# Side-chain substitutions in a minibinder against a fungal FAS1 domain protein

The target was a FAS1 domain-containing protein from the fungal order Helotiales, and the sequence used may represent only one domain of it. The binding site was a mostly helical surface, and the binder was a 71-residue minibinder with three helices.

Target sequence: MIPAKVLLFLPIAASISIEKSFEFGQLIVDCITIDNNIKTLTYQIGNWTEAQTFLGALPILQDEQTLDQSIKTATVNAQQLPRLTSSQAANMDALVENYIIPDTAALLSTMKAKKQDFTDVGALGIAQNSISTLRTDQASYSNALLNITPDSNKQQGMKDAATVDTYFADAAAYFAS

Starting binder sequence: NISLFLPGAIEHLEKALRKGEEPDDEQLENVLDWAKRVEAESEPGSENGRNAKRVIRLAREAQRANRRRRA

Co-folded model of the target and the binder:
């Protein structure tokens, strides 16, 4: 039996035990974090032109890596959770539909508008790799969420995942043309 | 993307030095600081580590060349 004072001396161990429950609130935070990173990357790409040269694309590289890491973190966290309630799944659907989907569309539209600029500075391959990496990792995140989605909510979640993947597929095709 | 950005930065800096171009000072400092972090995080002797060292040398040379042109 562990006395209460020993529990206070092991706050990290107690935090790890509580964190292992991987509460639904973390999924909300992760989704908002991803969306904020999507918007930050969109802003950086929108303000970059070929006149800033290849070297000026460094902030774009850094923000793409930050976005990708937030997607990977969200995926790991979703994989640690038990099945969501129908209400929790509906909440995640709303976040995806109201924020992730439109903001992903805006990101990829902004990237497409910069295809010539990327080409002119020799960064086309980097842009193509970013689209491919983000597509793969976003698909892993979608699958992790679907795995914990109740059957009654799966159809909407699958539709939303397909919409996002379609946006990435379209961007990948555009950059390959 | 680190393994793609490093060779691109090398090529850009080498071209700028060869042609007497003046890369932006703030961009040079940002690339220099970033490349130092990449080198520190890379395994010794790795390709990324070697390329990061080369970016550091080229960025410093470009900074010196910029200063000489303004003197």
């Amino acid at each position: 039996m562990i006395p209460a004072k020993v529990l206070l001396f092991l706050p990290i161990a107690a935090s790890i035990s509580i964190e292992k429950s991987f509460e639904f609130g973390q999924l909300i935070v992760d989704c908002i974090t991803i969306d904020n990173n999507i918007k930050t990357l969109t802003y950086q790409i929108g303000n970059w032109t070929e006149a800033q040269t290849f070297l000026g694309a460094l902030p774009i590289l850094q923000d793409e890596q930050t976005l990708d890491q937030s997607i990977k973190t969200a995926t790991v966290n979703a994989q640690q959770l038990p099945r969501l309630t129908s209400s929790q799944a509906a909440n995640m659907d709303a976040l995806v539909e109201n924020y992730i989907i439109p903001d992903t569309a805006a990101l990829l539209s902004t990237m497409k508008a910069k295809k010539q600029d990327f080409t002119d500075v020799g960064a086309l391959g980097i842009a193509q790799n970013s689209i491919s990496t983000l597509r793969t990792d976003q698909a892993s995140y979608s699958n992790a969420l679907l795995n914990i989605t109740p059957d009654s909510n799966k159809q909407q979640g699958m539709k939303d995942a397909a919409t996002v993947d379609t946006y990435f597929a379209d961007a990948a095709a555009y950059f390959a043309s | 993307n680190i393994s793609l950005f490093l060779p691109g930065a090398i090529e850009h800096l080498e071209k700028a030095l060869r042609k007497g171009e003046e890369p932006d000072d703030e961009q040079l400092e940002n690339v220099l600081d970033w490349a130092k972090r990449v080198e520190a995080e890379s395994e010794p002797g790795s390709e990324n580590g070697r390329n990061a060292k080369r970016v550091i040398r080229l960025a410093r040379e470009a900074q010196r060349a910029n200063r000489r042109r303004r003197a």

The site comprised target residues Gln52 to Leu58, Leu61, Gln62, Gln65, Gly125, Ile126 and Asn129, a mixture of hydrophobic side chains and polar amides. Nothing here was measured: the structures were computed, and every verdict on binding came from a predicted rating of the interface. Each trial was compared with the parent sequence, meaning the best design up to that point.

## Trial 1: F5V

The mutation F5V was predicted to destabilize the complex severely. In the parent, Phe5 on the binder's first helix lay against target residues Phe54, Ala57, Leu58, Leu61 and Ile126. With valine there, the model could not place the binder reliably. Valine is hydrophobic but short, and it probably could not span the surface covered by the ring. The parent was retained.

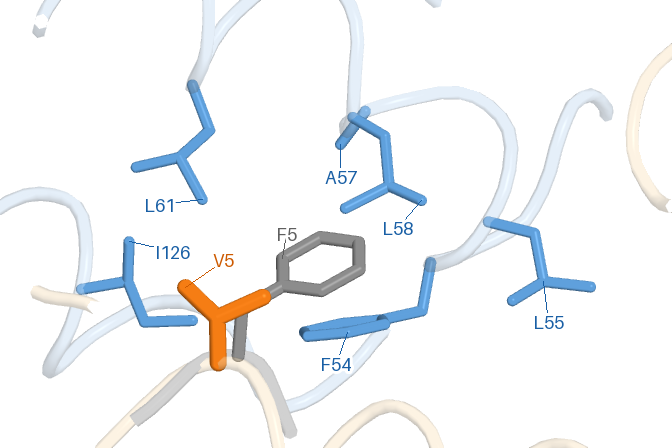
F5V is shown with target Phe54, Leu55, Ala57, Leu58, Leu61 and Ile126, with the old side chain gray, the new one orange and target residues blue. Throughout, dashed lines are the polar contacts of just the one model drawn; the text counts only contacts that most of the models share.

## Trial 2: A9L

A9L was inferior by the score and was discarded. Ala9, in the first helix, only grazed target Phe54 and Leu55. Leucine packed against both, and binder Ile2 gained a contact with target Gln65. Added contact therefore did not guarantee a better prediction. One possibility is that the larger side chain crowded an already close fit.

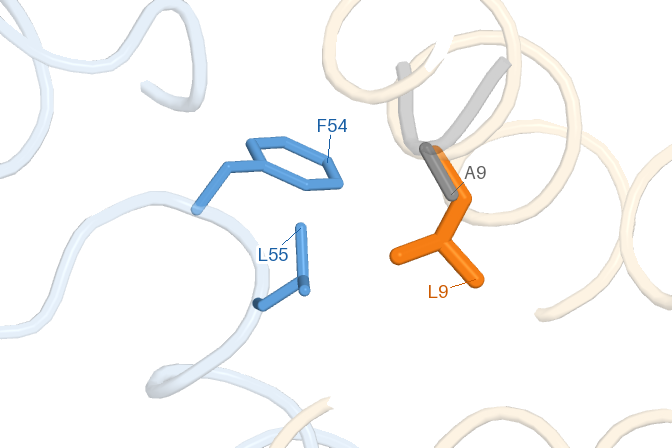
A9L is shown beside target Phe54 and Leu55.

## Trial 3: N30L

With N30L, the score was essentially unchanged, and the parent was kept. Asn30, in the binder's second helix, made only marginal contact with target Leu58, and leucine did the same. A hydrophobic side chain presumably offered little where it could not be buried against the target.

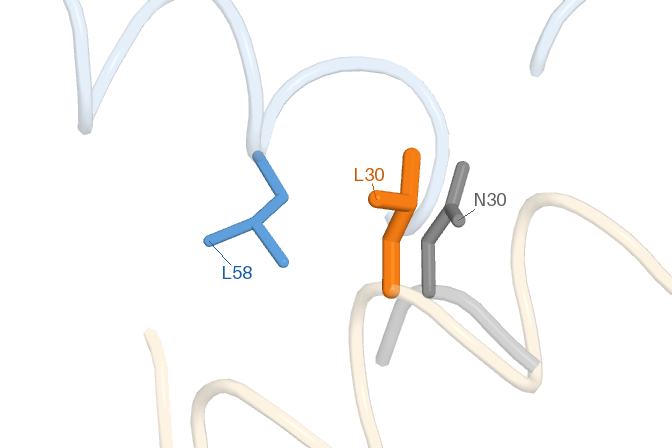
N30L is shown near target Leu58.

## Trial 4: N1Q/L4F/F5Y/H12R

The combination N1Q/L4F/F5Y/H12R was computed to be highly unfavorable and was rejected. In the parent, binder Asn1 touched target Leu61, Ile126 and Asn129 and hydrogen-bonded to Asn129 and Ser130. Binder Leu4 rested on Ile126 and Asn129, Phe5 covered its hydrophobic patch, and His12 met Thr53, Phe54 and Leu55.

The variant was modelled in a different pose. Its Gln1 and Arg12 had no persistent contacts, while Tyr5 merely brushed target Ile32, Thr33 and Asn36. Its Phe4 lay against target Lys39 and made a backbone hydrogen bond to Asn36. Four interface residues had changed together, so no single mutation could be blamed.

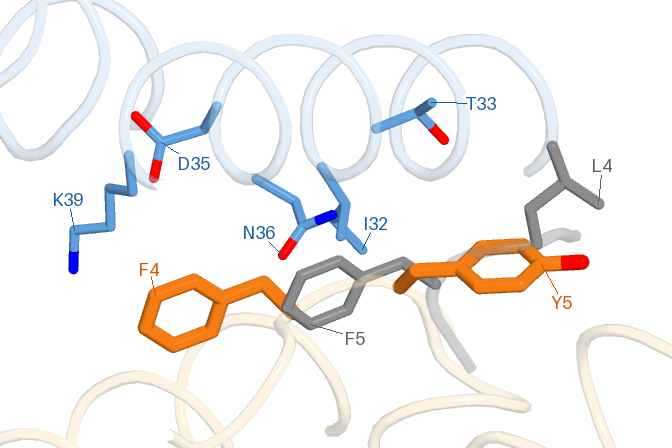
F5Y and L4F are shown with target Ile32, Thr33, Asp35, Asn36 and Lys39, with the old binder laid onto the new pose.

## Trial 5: F5I

F5I made the binder much less likely to bind, by the model, and was not adopted. The contacts of Phe5 with target Phe54, Ala57, Leu58, Leu61 and Ile126 gave way to an uncertain placement of the whole binder. Isoleucine is larger than valine, but it too is branched at the β-carbon and lacks a flat ring. Hydrophobicity alone appeared insufficient here.

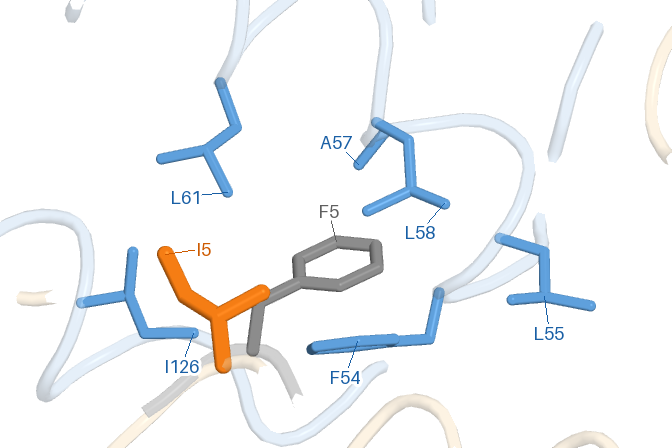
F5I is shown among target Phe54, Leu55, Ala57, Leu58, Leu61 and Ile126.

## Trial 6: W34F

W34F was computed to be about neutral, so the parent stood. Trp34, in the binder's second helix, packed against target Leu58 and Leu61, whereas phenylalanine reached only Leu58. The smaller ring seemed adequate, suggesting that this particular contact with Leu61 contributed little.

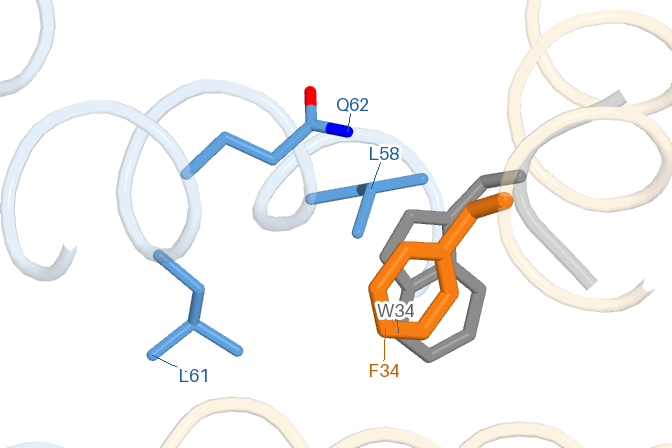
W34F is shown with target Leu58, Leu61 and Gln62.

## Trial 7: A9I

A9I was far inferior by the score and was dropped. Like leucine before it, isoleucine turned the glancing contact of binder Ala9 with target Phe54 and Leu55 into fuller packing. Both results suggested limited room at this position. The heavier penalty for isoleucine might reflect β-branching, which places bulk near the helix backbone, although the contacts themselves did not explain the difference.

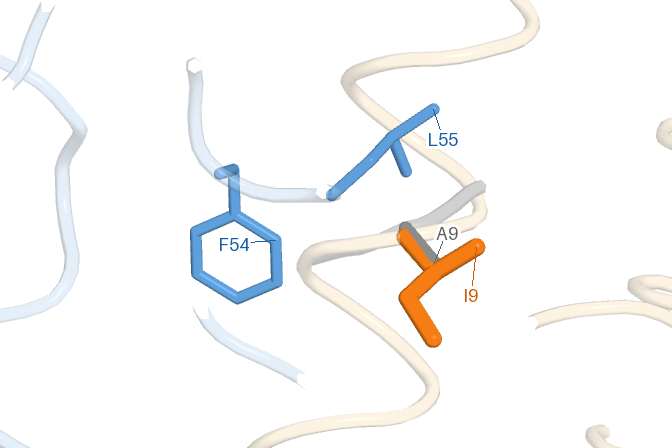
A9I is shown beside target Phe54 and Leu55.

## Trial 8: Q27H

The mutation Q27H was predicted to stabilize the complex. Gln27, in the binder's second helix, had hydrogen-bonded to the backbone of target Gln52 and packed against Leu55 and Gly56. Histidine lost the hydrogen bond but lay against all three residues. Its compact, polar ring may have suited the shallow surface beside a glycine better than a flexible amide did. The variant became the parent sequence.

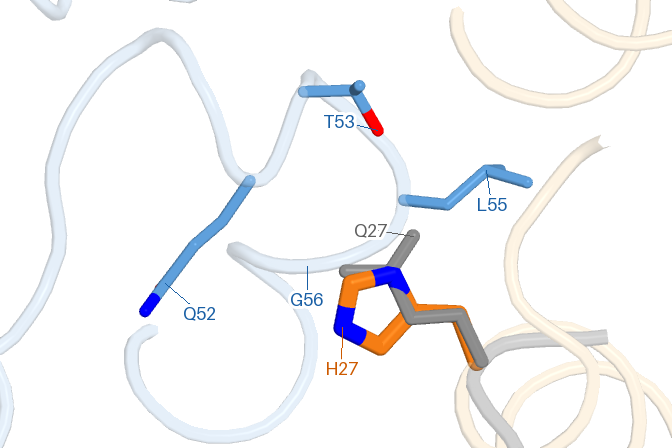
Q27H is shown with target Gln52, Thr53, Leu55 and Gly56.

## Trial 9: R37Q

R37Q was superior by the score and was carried forward alongside Q27H. Arg37, in the binder's second helix, had only skimmed target Gln62, and glutamine made no lasting contact. Elsewhere, binder His12 regained the packing against target Phe54 that it had shown in the starting design. Removing a long, charged side chain from the rim may have helped indirectly, but the contacts did not establish a cause.

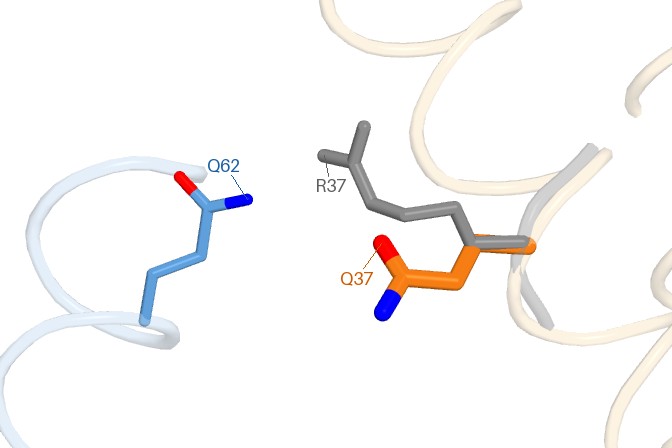
R37Q is shown near target Gln62.

## Trial 10: I2F/A9E/P23V/H27M

Together, I2F/A9E/P23V/H27M were predicted to destabilize the complex greatly, and the parent was retained. Binder Ile2 had lightly touched target Gln65, Ala9 had grazed Phe54 and Leu55, and Pro23, in a loop, had grazed Leu55. Binder His27 had packed against Gln52, Leu55 and Gly56. No dependable binding arrangement emerged for the variant. A larger, charged residue at position 9 was a plausible liability, given the earlier results there, but its effect was not isolated.

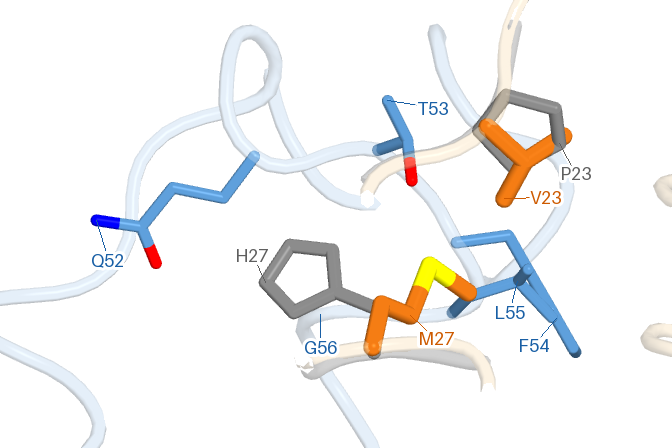
H27M and P23V are shown with target Gln52, Thr53, Phe54, Leu55 and Gly56, with the variant laid onto the parent's pose.

## Trial 11: F5L/H12P/P23G/L28D

The model rated F5L/H12P/P23G/L28D much less likely to bind, and the set was discarded. Binder Phe5 and His12 had made extensive contacts around target Phe54, while Pro23 and Leu28 had lain at the fringe of Leu55. The variant took up another pose, in which its Leu5 brushed target Leu95 and its Pro12 packed against target Phe24. Gly23 and Asp28 made no consistent contact. Loss of the aromatic ring and a proline within the first helix could each have contributed.

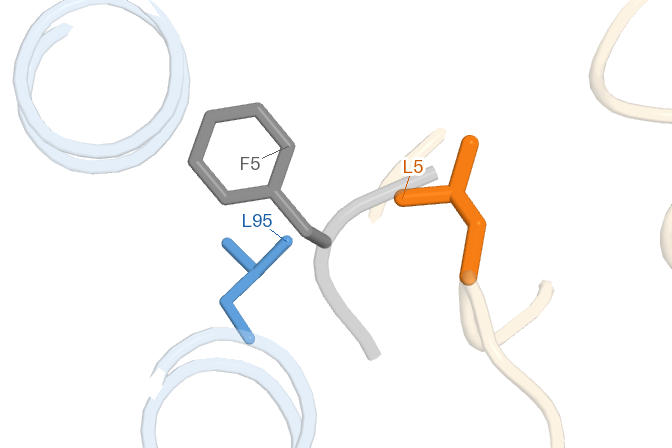
F5L is shown near target Leu95, with the old binder laid onto the new pose.

## Trial 12: V31Y

V31Y was computed to be strongly unfavorable, leaving the parent in place. Val31, in the binder's second helix, packed against target Leu55. With tyrosine, the binder's position became uncertain. The bulky phenol ring probably could not fit where a small aliphatic side chain had met the leucine.

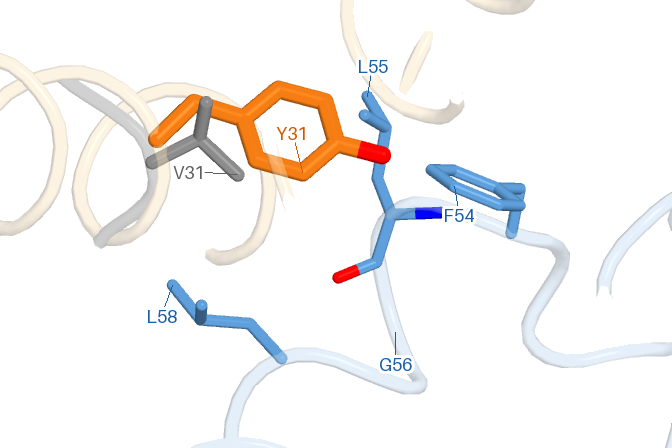
V31Y is shown with target Phe54, Leu55, Gly56 and Leu58, with the variant laid onto the parent's pose.

## Trial 13: N1S/I2T/E26Q/R67E

The set N1S/I2T/E26Q/R67E was computed to be favorable and became the new parent sequence. Serine at binder position 1 gave up the hydrogen bonds of asparagine to target Asn129 and Ser130, making only light contact with Leu61, Gln65, Ile126 and Asn129. At position 2, isoleucine had scarcely reached target Gln65, whereas threonine hydrogen-bonded to it. Binder positions 26 and 67, in the second and third helices, had no sustained target contact before or after.

A hydroxyl is a natural partner for a glutamine amide, so Thr2 offered a reasonable explanation. The gain could nevertheless be credited only to the four mutations together.

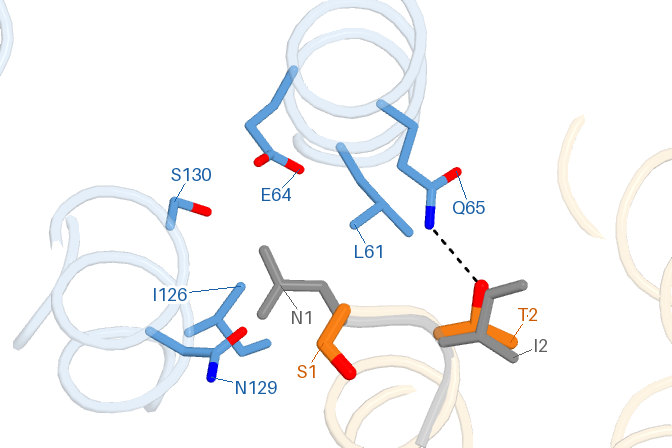
N1S and I2T are shown with target Leu61, Glu64, Gln65, Ile126, Asn129 and Ser130.

## Trial 14: L13N/P23K/H27F/V31I

By the score, L13N/P23K/H27F/V31I was markedly inferior and was not kept. All four original binder residues had touched target Leu55: Leu13, His27 and Val31 closely, and Pro23 lightly. His27 had also covered Gln52 and Gly56. The model found no convincing placement for the variant. Remodelling the surroundings of Leu55, including exchanging a hydrophobic neighbor for a polar one, probably spoiled the fit, though the individual effects were unresolved.

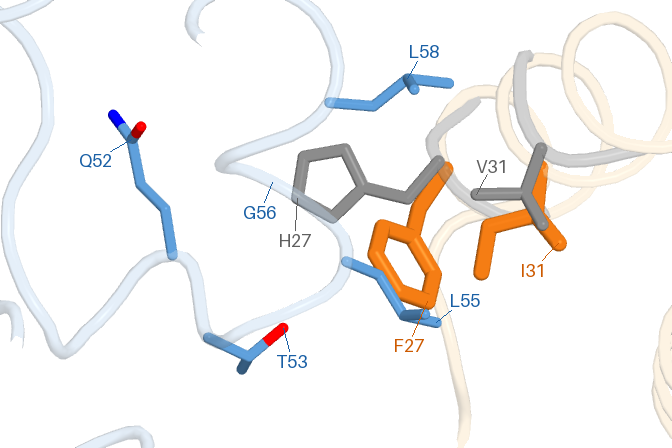
H27F and V31I are shown with target Gln52, Thr53, Leu55, Gly56 and Leu58, with the variant laid onto the parent's pose.

## Trial 15: A16E

A16E was predicted to destabilize the complex sharply and was rejected. Ala16, in the binder's first helix, had no regular contact with the target, yet glutamate left the binder without a well-defined pose. Lost contacts at this position could not explain the result. Position 16 lay about one helical turn beyond His12 and Leu13, so glutamate may have brought bulk and charge too near the hydrophobic interface or disturbed the binder's own packing.

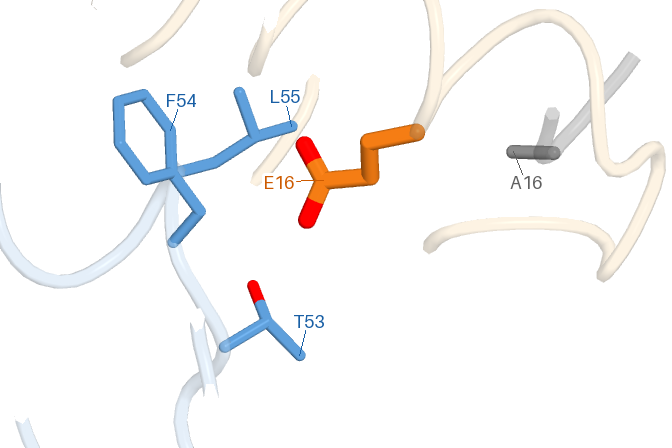
A16E is shown with target Thr53, Phe54 and Leu55, with the variant laid onto the parent's pose.

## Trial 16: G49A

G49A left the predicted stability of the complex about the same and was not carried forward. Neither glycine nor alanine at this position in the binder's third helix engaged the target. Binder His27 gained a hydrogen bond to the backbone of target Gln52, without an evident benefit. Alanine generally favors helices more than glycine does, but any such effect did not register here.

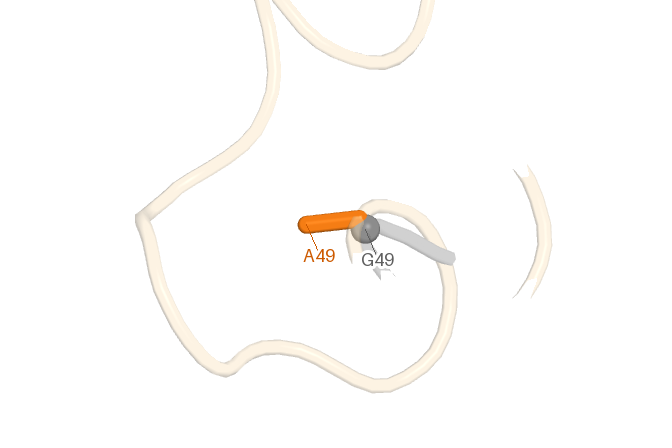
G49A is shown with no target residue close enough to be drawn.

## The resulting design

The best design was the product of trial 13, carrying N1S/I2T/E26Q/Q27H/R37Q/R67E. It was far superior to the starting binder by the score, and its interface was predicted with confidence.

Final binder sequence: STSLFLPGAIEHLEKALRKGEEPDDQHLENVLDWAKQVEAESEPGSENGRNAKRVIRLAREAQRANERRRA

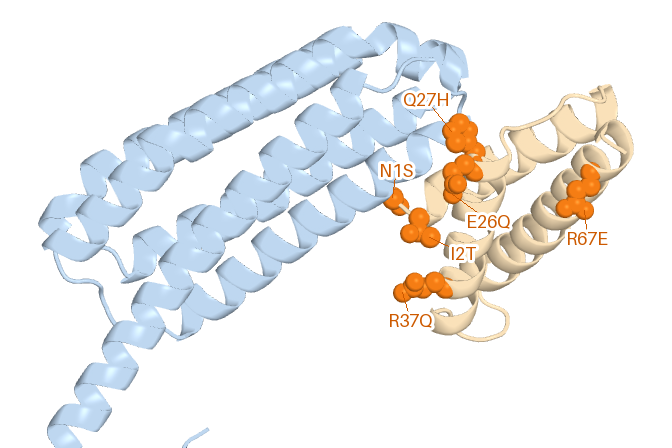
The whole final complex is shown with the target pale blue, the binder pale orange and the side chains that differ from the start as orange spheres.

## What the target wanted from a binder

The predictions favored a hydrophobic center with a polar rim. Binder Phe5 covered target Phe54, Ala57, Leu58, Leu61 and Ile126, and neither valine nor isoleucine could replace its ring. Target Leu55 was surrounded by binder His12, Leu13, His27 and Val31. Histidine was preferred to glutamine at position 27, and compact valine to tyrosine at position 31. Either tryptophan or phenylalanine served at position 34, against target Leu58. Binder Leu4 packed on target Ile126 and Asn129, although it, His12 and Leu13 were never varied alone.

At the rim, the predictions favored glutamine over arginine at binder position 37. They also favored a set of mutations that included small hydroxyl residues at positions 1 and 2, with Thr2 hydrogen-bonded to target Gln65. They disfavored bulky replacements for binder Ala9, glutamate in place of Ala16, and changing several central contact residues at once.